Q: The target is a DUF3291 domain-containing protein, or possibly one domain of it: MPTLGWITPHPAPANTRVYVMASRFELKSLSDVPKFLVHSLRSWSQVKTARGVYGASLVAQPLRRTFFTLSAWQDRDTLFAYAKTDPHLTSMRASRAACRRSTFVYWEADSAELPISWDEAKRRLDAKAREDAAQSGHAA

The starting minibinder is: EIEEFIESFFEEFFEDFQKLQKKNDKEKAEELLKAMKGFAEELEELVFESEKDGDPDGSKELRESVDNFRELVDELYEEFKKQ

Predicted complex (target, then binder):
Amino acid sequence: MPTLGWITPHPAPANTRVYVMASRFELKSLSDVPKFLVHSLRSWSQVKTARGVYGASLVAQPLRRTFFTLSAWQDRDTLFAYAKTDPHLTSMRASRAACRRSTFVYWEADSAELPISWDEAKRRLDAKAREDAAQSGHAA
Amino acid sequence: EIEEFIESFFEEFFEDFQKLQKKNDKEKAEELLKAMKGFAEELEELVFESEKDGDPDGSKELRESVDNFRELVDELYEEFKKQ
């Protein structure tokens, strides 16, 4: 399972709160995987030098057309400043049409909880996906 | 890091390709090879951008990994066509 392990571009100060984001992207077809994967690598290169990032990891399941991201930030504003900056901004716009489903979850954690485990991140993503399905799928 | 990620990606595709060939599922095996070729093409574009905008010496390892991946994909495709 292709994995970019947890990196710490900037150590979080002790006894501080951090802002965590996890995501899961499910693609429509196997033919969407190559471009999405390379876009993910561009975003990875960007995150390594992003202002306010305390950690990041990426897991790919290319044969299942599924990609996971995990990152920890100084605060919500630093995360969204990264997300609104190229190449990530252009990559997300180019990749949106390829996704059958995208799940995003955000929470706050203590800096002592870093690195965030993938078990915890996936549990939160699963819960969020069930919430999203209940709010949109059953309401339809 | 990125080079190991690319290698792990290729290993997963190669293992699934061999499984599909054992099942005689030529249509899915070819679909997988086309995806691998598409990946090599996108990686070439990524490497070119890195060489152009970054330190050419710093891009050397990425270039070698991408060239190795492309070469292996070409070999797999040639072997597939011999079947």
């Amino acid at each position: 399972m292709p994995t970019l392990g947890w990196i710490t571009p900037h150590p979080a100060p002790a006894n501080t709160r951090v802002y965590v984001m996890a995501s899961r992207f499910e693609l429509k077809s196997l033919s969407d995987v190559p471009k999405f994967l390379v876009h993910s690598l561009r975003s990875w290169s960007q995150v390594k030098t992003a202002r306010g990032v305390y950690g990041a990891s990426l897991v790919a399941q290319p044969l299942r057309r599924t990609f996971f991201t995990l990152s920890a930030w100084q605060d919500r504003d630093t995360l969204f400043a990264y997300a609104k900056t190229d190449p990530h901004l252009t990559s997300m716009r180019a990749s949106r049409a390829a996704c059958r489903r995208s799940t995003f979850v955000y929470w706050e954690a203590d800096s002592a909880e870093l690195p965030i485990s993938w078990d915890e991140a996936k549990r939160r993503l699963d819960a969020k996906a069930r919430e999203d399905a209940a709010q949109s799928g059953h309401a339809a | 890091e990125i080079e190991e990620f690319i290698e792990s990606f290729f290993e997963e595709f190669f293992e699934d390709f061999q499984k599909l060939q054992k099942k005689n599922d030529k249509e899915k095996a070819e679909e997988l090879l086309k995806a691998m070729k598409g990946f090599a093409e996108e990686l070439e574009e990524l490497v070119f951008e890195s060489e152009k905008d970054g330190d050419p010496d710093g891009s050397k390892e990425l270039r070698e990994s991408v060239d190795n991946f492309r070469e292996l994909v070409d070999e797999l495709y040639e072997e597939f066509k011999k079947q």

A: All structures and binding effects here come from computation rather than measurement.

Q: The binder's F5, in helix 1, rests against the target's P2, T3, L4, L37, L41, L58 and A60. If I introduce F5M, does predicted binding go down?

A: Yes, it drops, and no reliable bound arrangement emerges. A flexible methionine probably fills this broad hydrophobic patch less well than an aromatic ring. The starting design remains the current lead.

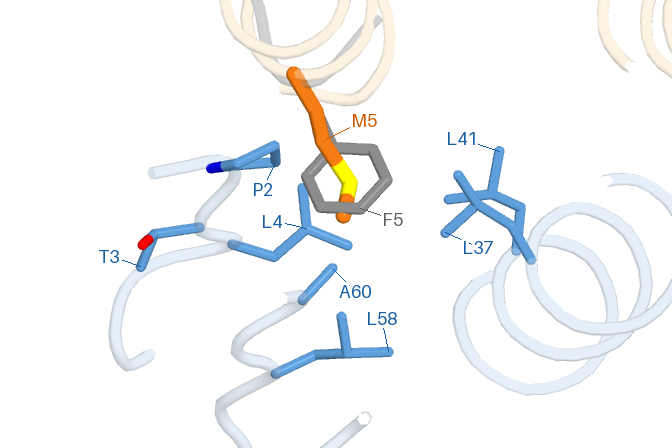
F5M beside target P2, T3, L4, L37, L41, L58 and A60, with the old side chain gray, the new one orange and target residues blue. In every panel, a dashed line is a polar contact in that particular model; only those that persist from model to model count as bonds in the text.

Q: Binder E12 hydrogen-bonds to the target's M1 backbone, E31 touches target L30, and E42 meets target P34, K35 and V38. Do E12Y, E31I and E42L together strengthen or weaken the modelled complex?

A: They weaken it, leaving the binder's placement uncertain, and are dropped. Losing the hydrogen bond or the acid near target K35 could matter, but their effects cannot be separated.

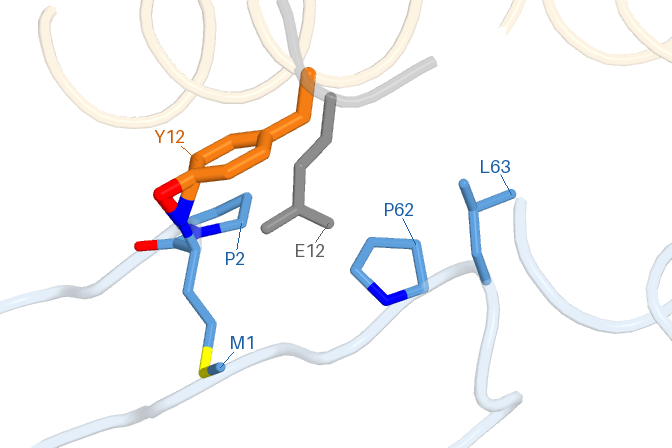
E12Y with target M1, P2, P62 and L63.

Q: Binder F13, in helix 1, lies against target P62 and L63. How should F13S rank against the current lead in predicted binding?

A: Far above it, so this becomes the current lead. Serine makes no lasting target contact, and binder F9 loses target V33. The contacts don't explain the gain, though the ring may have crowded this edge.

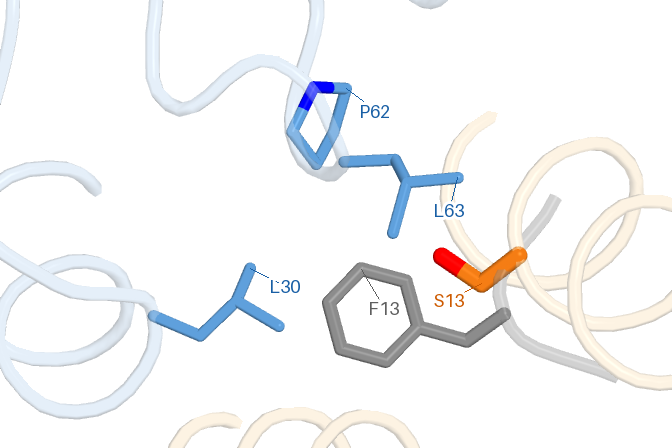
F13S with target L30, P62 and L63.

Q: Binder F5 occupies its hydrophobic patch, E12 meets target M1 and P2, D16 touches target L63, and G38 grazes target P34. With F5L, E12Y, D16W and G38S, does predicted binding fall?

A: Yes, sharply, with no dependable complex, so none is kept. Losing the ring at position 5 is a plausible cause, given F5M, but other replacements accompany it.

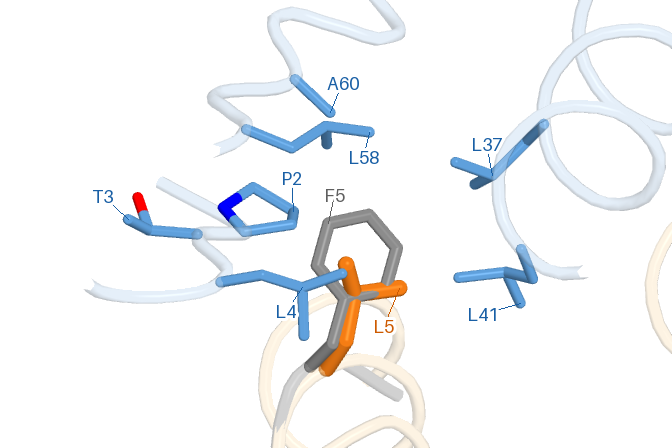
F5L with target P2, T3, L4, L37, L41, L58 and A60.

Q: Binder F9 contacts target P2, L37 and P62, and E31 contacts target L30. Binder E1 brushes target L4, I7, W44 and K48, while E45 brushes target R42. Do E1A, F9M, E31T and E45M strengthen or weaken the modelled complex?

A: They weaken it greatly and are discarded. Without a trustworthy placement, it is unclear whether altered packing or the lost negative charges matter more.

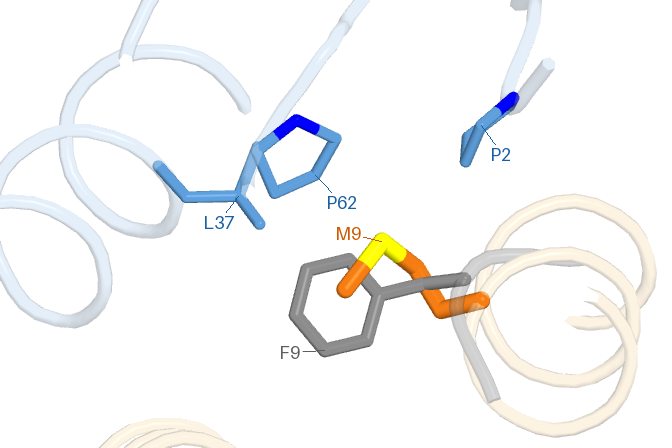
F9M with target P2, L37 and P62.

Q: Binder S8 touches target P2, F9 sits on target P2, L37 and P62, and A35 meets target L30. Where does a variant with S8A, F9I and A35H rank in predicted binding?

A: Far below the current lead, which stays. No convincing bound structure appears, so contacts offer no explanation.

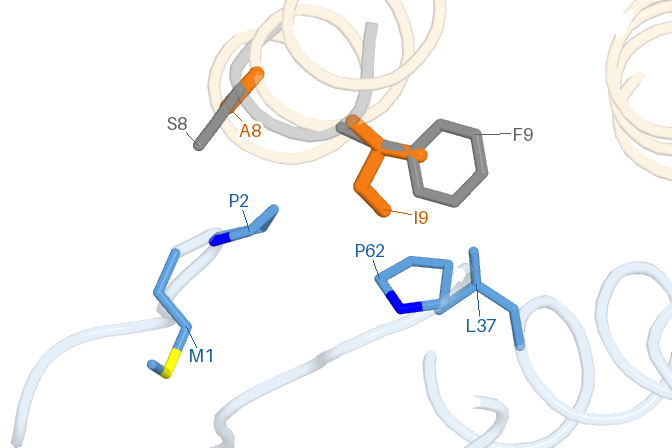
F9I and S8A with target M1, P2, L37 and P62.

Q: Binder F39, in helix 2, lies on target P34, L37 and V38. If I pair F39M with F9I, at the position facing target P2, L37 and P62, does predicted binding go down?

A: No, it goes up, and both enter the current lead. I9 keeps the same partners, while M39 reaches target V33, P34, L37, P62 and L63. Binder I2 shifts from target L41 to W44 and S13 meets target L63, although F5 loses target L37 and E12 its hydrogen bond. The smaller hydrophobic pair may let the helices settle more comfortably.

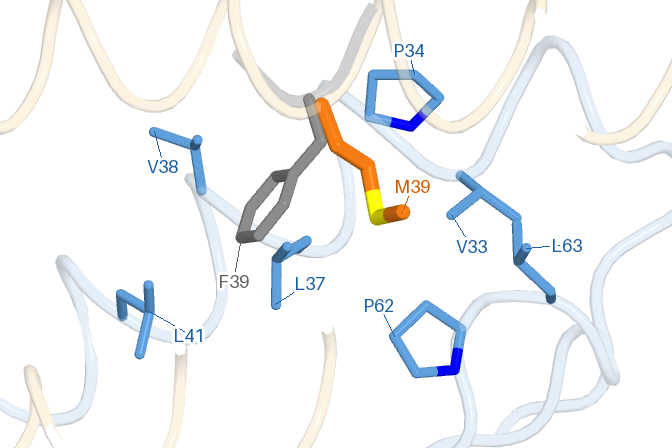
F39M with target V33, P34, L37, V38, L41, P62 and L63.

Q: Binder M39 now spans that stretch of target, while K28 and S50 have no stable target contact. Do K28G, M39L and S50F strengthen or weaken the modelled complex?

A: They strengthen it and are carried forward. L39 touches only target P34, G28 touches no target residue, and F50 gains target S45. Binder I2 and I6 pick up target L41, and F5 regains target L37, while S13 and L32 leave target L63. Closer packing along the target's L37–S45 helix may outweigh those losses.

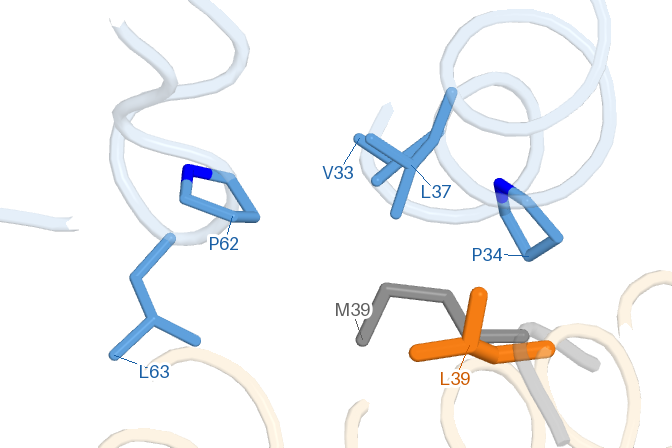
M39L with target V33, P34, L37, P62 and L63.

Q: Binder E64, in helix 3, makes no persistent target contact. How does E64D rank in predicted binding?

A: About level with the current lead, which is retained. Aspartate also stays clear of the target and preserves the charge, so presumably little changes.

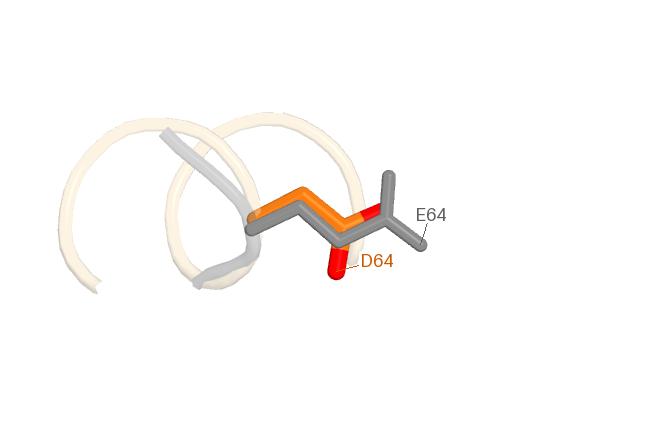
E64D, with no target residue near enough to draw.

Q: Binder E1 touches target L4 and hydrogen-bonds to the target's G5 backbone. Binder E42 lies on target P34, K35 and V38, forming a salt bridge with K35, and E49 forms another with target R42. Do E1L, E42K and E49P lower predicted binding?

A: Yes, steeply, and they are rejected. Both salt bridges vanish: the lysine touches only target P34, and the proline scarcely reaches target R42. L1 merely grazes target L4. Binder I2 and I6 lose their hydrophobic contacts, though E12 gains target Q61 and R64. Lysine may repel target K35, and proline probably distorts helix 2.

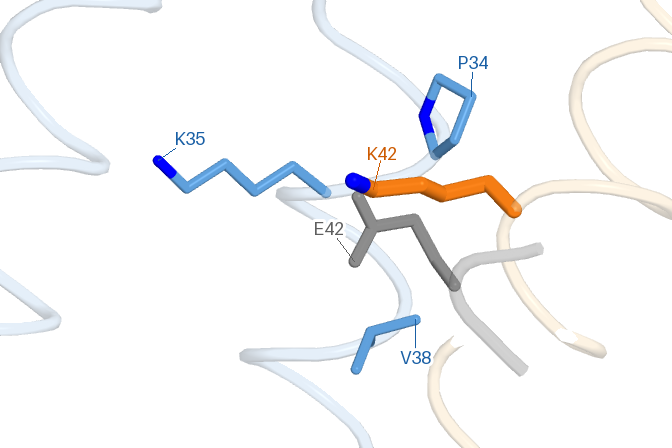
E42K with target P34, K35 and V38.

Q: Binder E42 and E49 pair with target K35 and R42, respectively. Do E42S and E49D strengthen or weaken the modelled complex?

A: They weaken it, so both glutamates stay. Serine touches target P34 and V38 but loses K35. Aspartate keeps the salt bridge without packing against target R42. This suggests that both charge and reach are useful here.

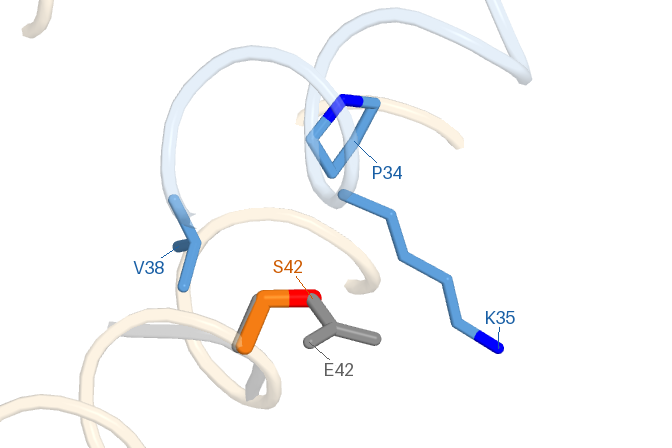
E42S with target P34, K35 and V38.

Q: Binder F5 covers the patch around target L4, L37 and L41, D16 touches target L63, and E31 touches target L30. How does F5W with D16E and E31D rank in predicted binding?

A: Roughly level, leaving the current lead in place. Tryptophan keeps most of the patch, losing target L58 but hydrogen-bonding to the target's P2 backbone. E16 still meets target L63, and D31 only skims target L30. The patch seems to accept another aromatic ring.

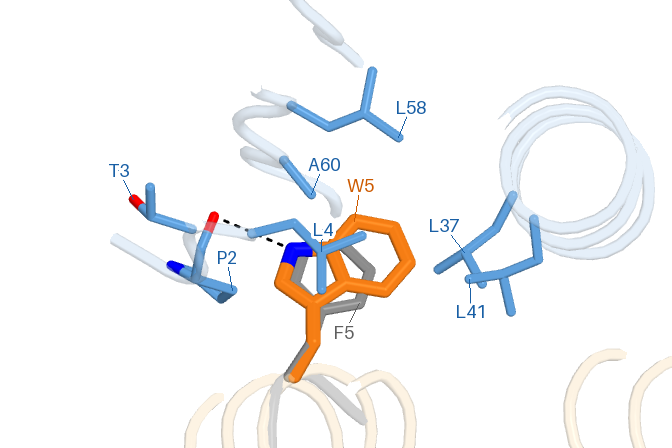
F5W with target P2, T3, L4, L37, L41, L58 and A60.

Q: Binder S8 rests on target P2. If I introduce S8A alone, does predicted binding go down?

A: No, it holds about steady, and the current lead is unchanged. Alanine still touches target P2, so the hydroxyl appears dispensable.

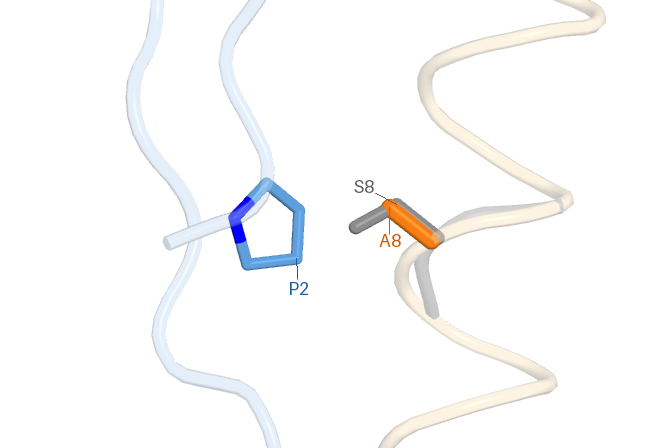
S8A with target P2.

Q: Binder E1 contacts target L4 and G5, I6 contacts target L41, and A35 contacts target L30, while E44 has no regular target partner. Do E1N, I6V, A35H and E44R strengthen or weaken the modelled complex?

A: They strengthen it, and all join the current lead. H35 extends across target L30, V33 and P34, and binder L43 gains target L37, while E42 loses target V38. N1 and V6 make only glancing contact, and R44 no steady contact. Histidine's wider coverage may help, but it also appeared in the earlier step with S8A and F9I, so its value probably depends on its surroundings.

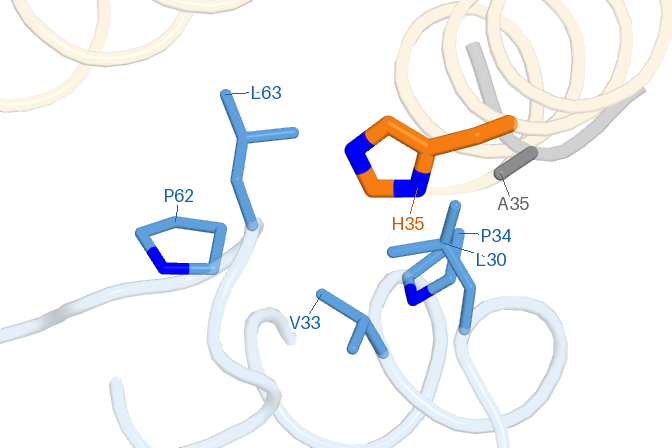
A35H with target L30, V33, P34, P62 and L63.

Q: Binder F5 sits in its patch, G38 grazes target P34, and L46 lies on target V38 and L41. Where do F5T, G38D and L46V together rank in predicted binding?

A: Far below the current lead, with no credible bound arrangement, so they are dropped. Threonine and valine probably leave hydrophobic surface uncovered, and aspartate may crowd target P34.

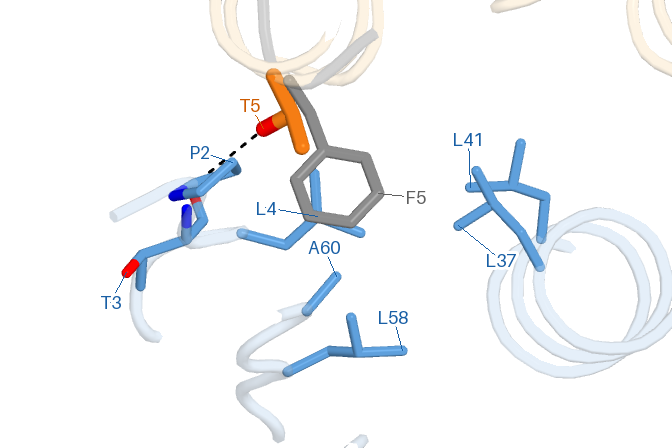
F5T with target P2, T3, L4, L37, L41, L58 and A60.

Q: Binder E31 touches target L30. Does E31D alone reduce predicted binding?

A: No, it stays about the same, and E31 is retained. The shorter acid loses target L30, suggesting that this contact contributes little.

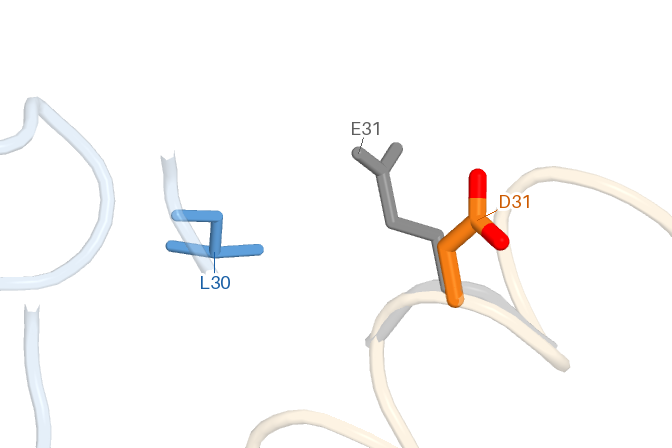
E31D with target L30.

Q: Which design comes out best overall?

A: The one carrying E1N, I6V, F9I, F13S, K28G, A35H, F39L, E44R and S50F, with a confidently modelled interface and predicted binding far above the start: NIEEFVESIFEESFEDFQKLQKKNDKEGAEELLKHMKGLAEELRELVFEFEKDGDPDGSKELRESVDNFRELVDELYEEFKKQ

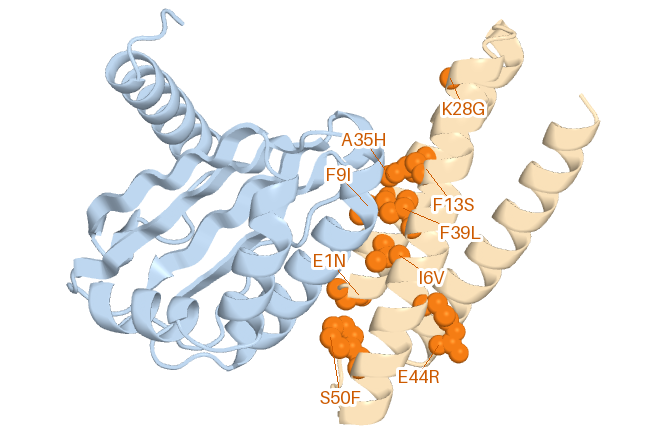
The whole final complex, with the target pale blue, the binder pale orange and side chains that differ from the start as orange spheres.

Q: What does this target want from a binder?

A: The predictions favor an aromatic ring at binder position 5, over the patch around target L4, L37 and L41. Hydrophobic I2, I9, L39, L43 and L46 extend the packing, H35 covers target L30, V33 and P34, and F50 meets target S45, though several of these arrived in groups and lack individual support. Small serine is strongly preferred to phenylalanine at binder position 13.

They also favor glutamates at binder positions 42 and 49, opposite target K35 and R42. In the final model, binder D55 and D57 hydrogen-bond to target S45, and D57 pairs with target K48. Binder positions 8, 31 and 64 tolerate conservative replacements.

The predictions argue against nonaromatic residues at binder position 5, restoring the ring at 13, and shortening or removing the acids at 42 and 49 together, especially with a charge reversal and a proline in that helix.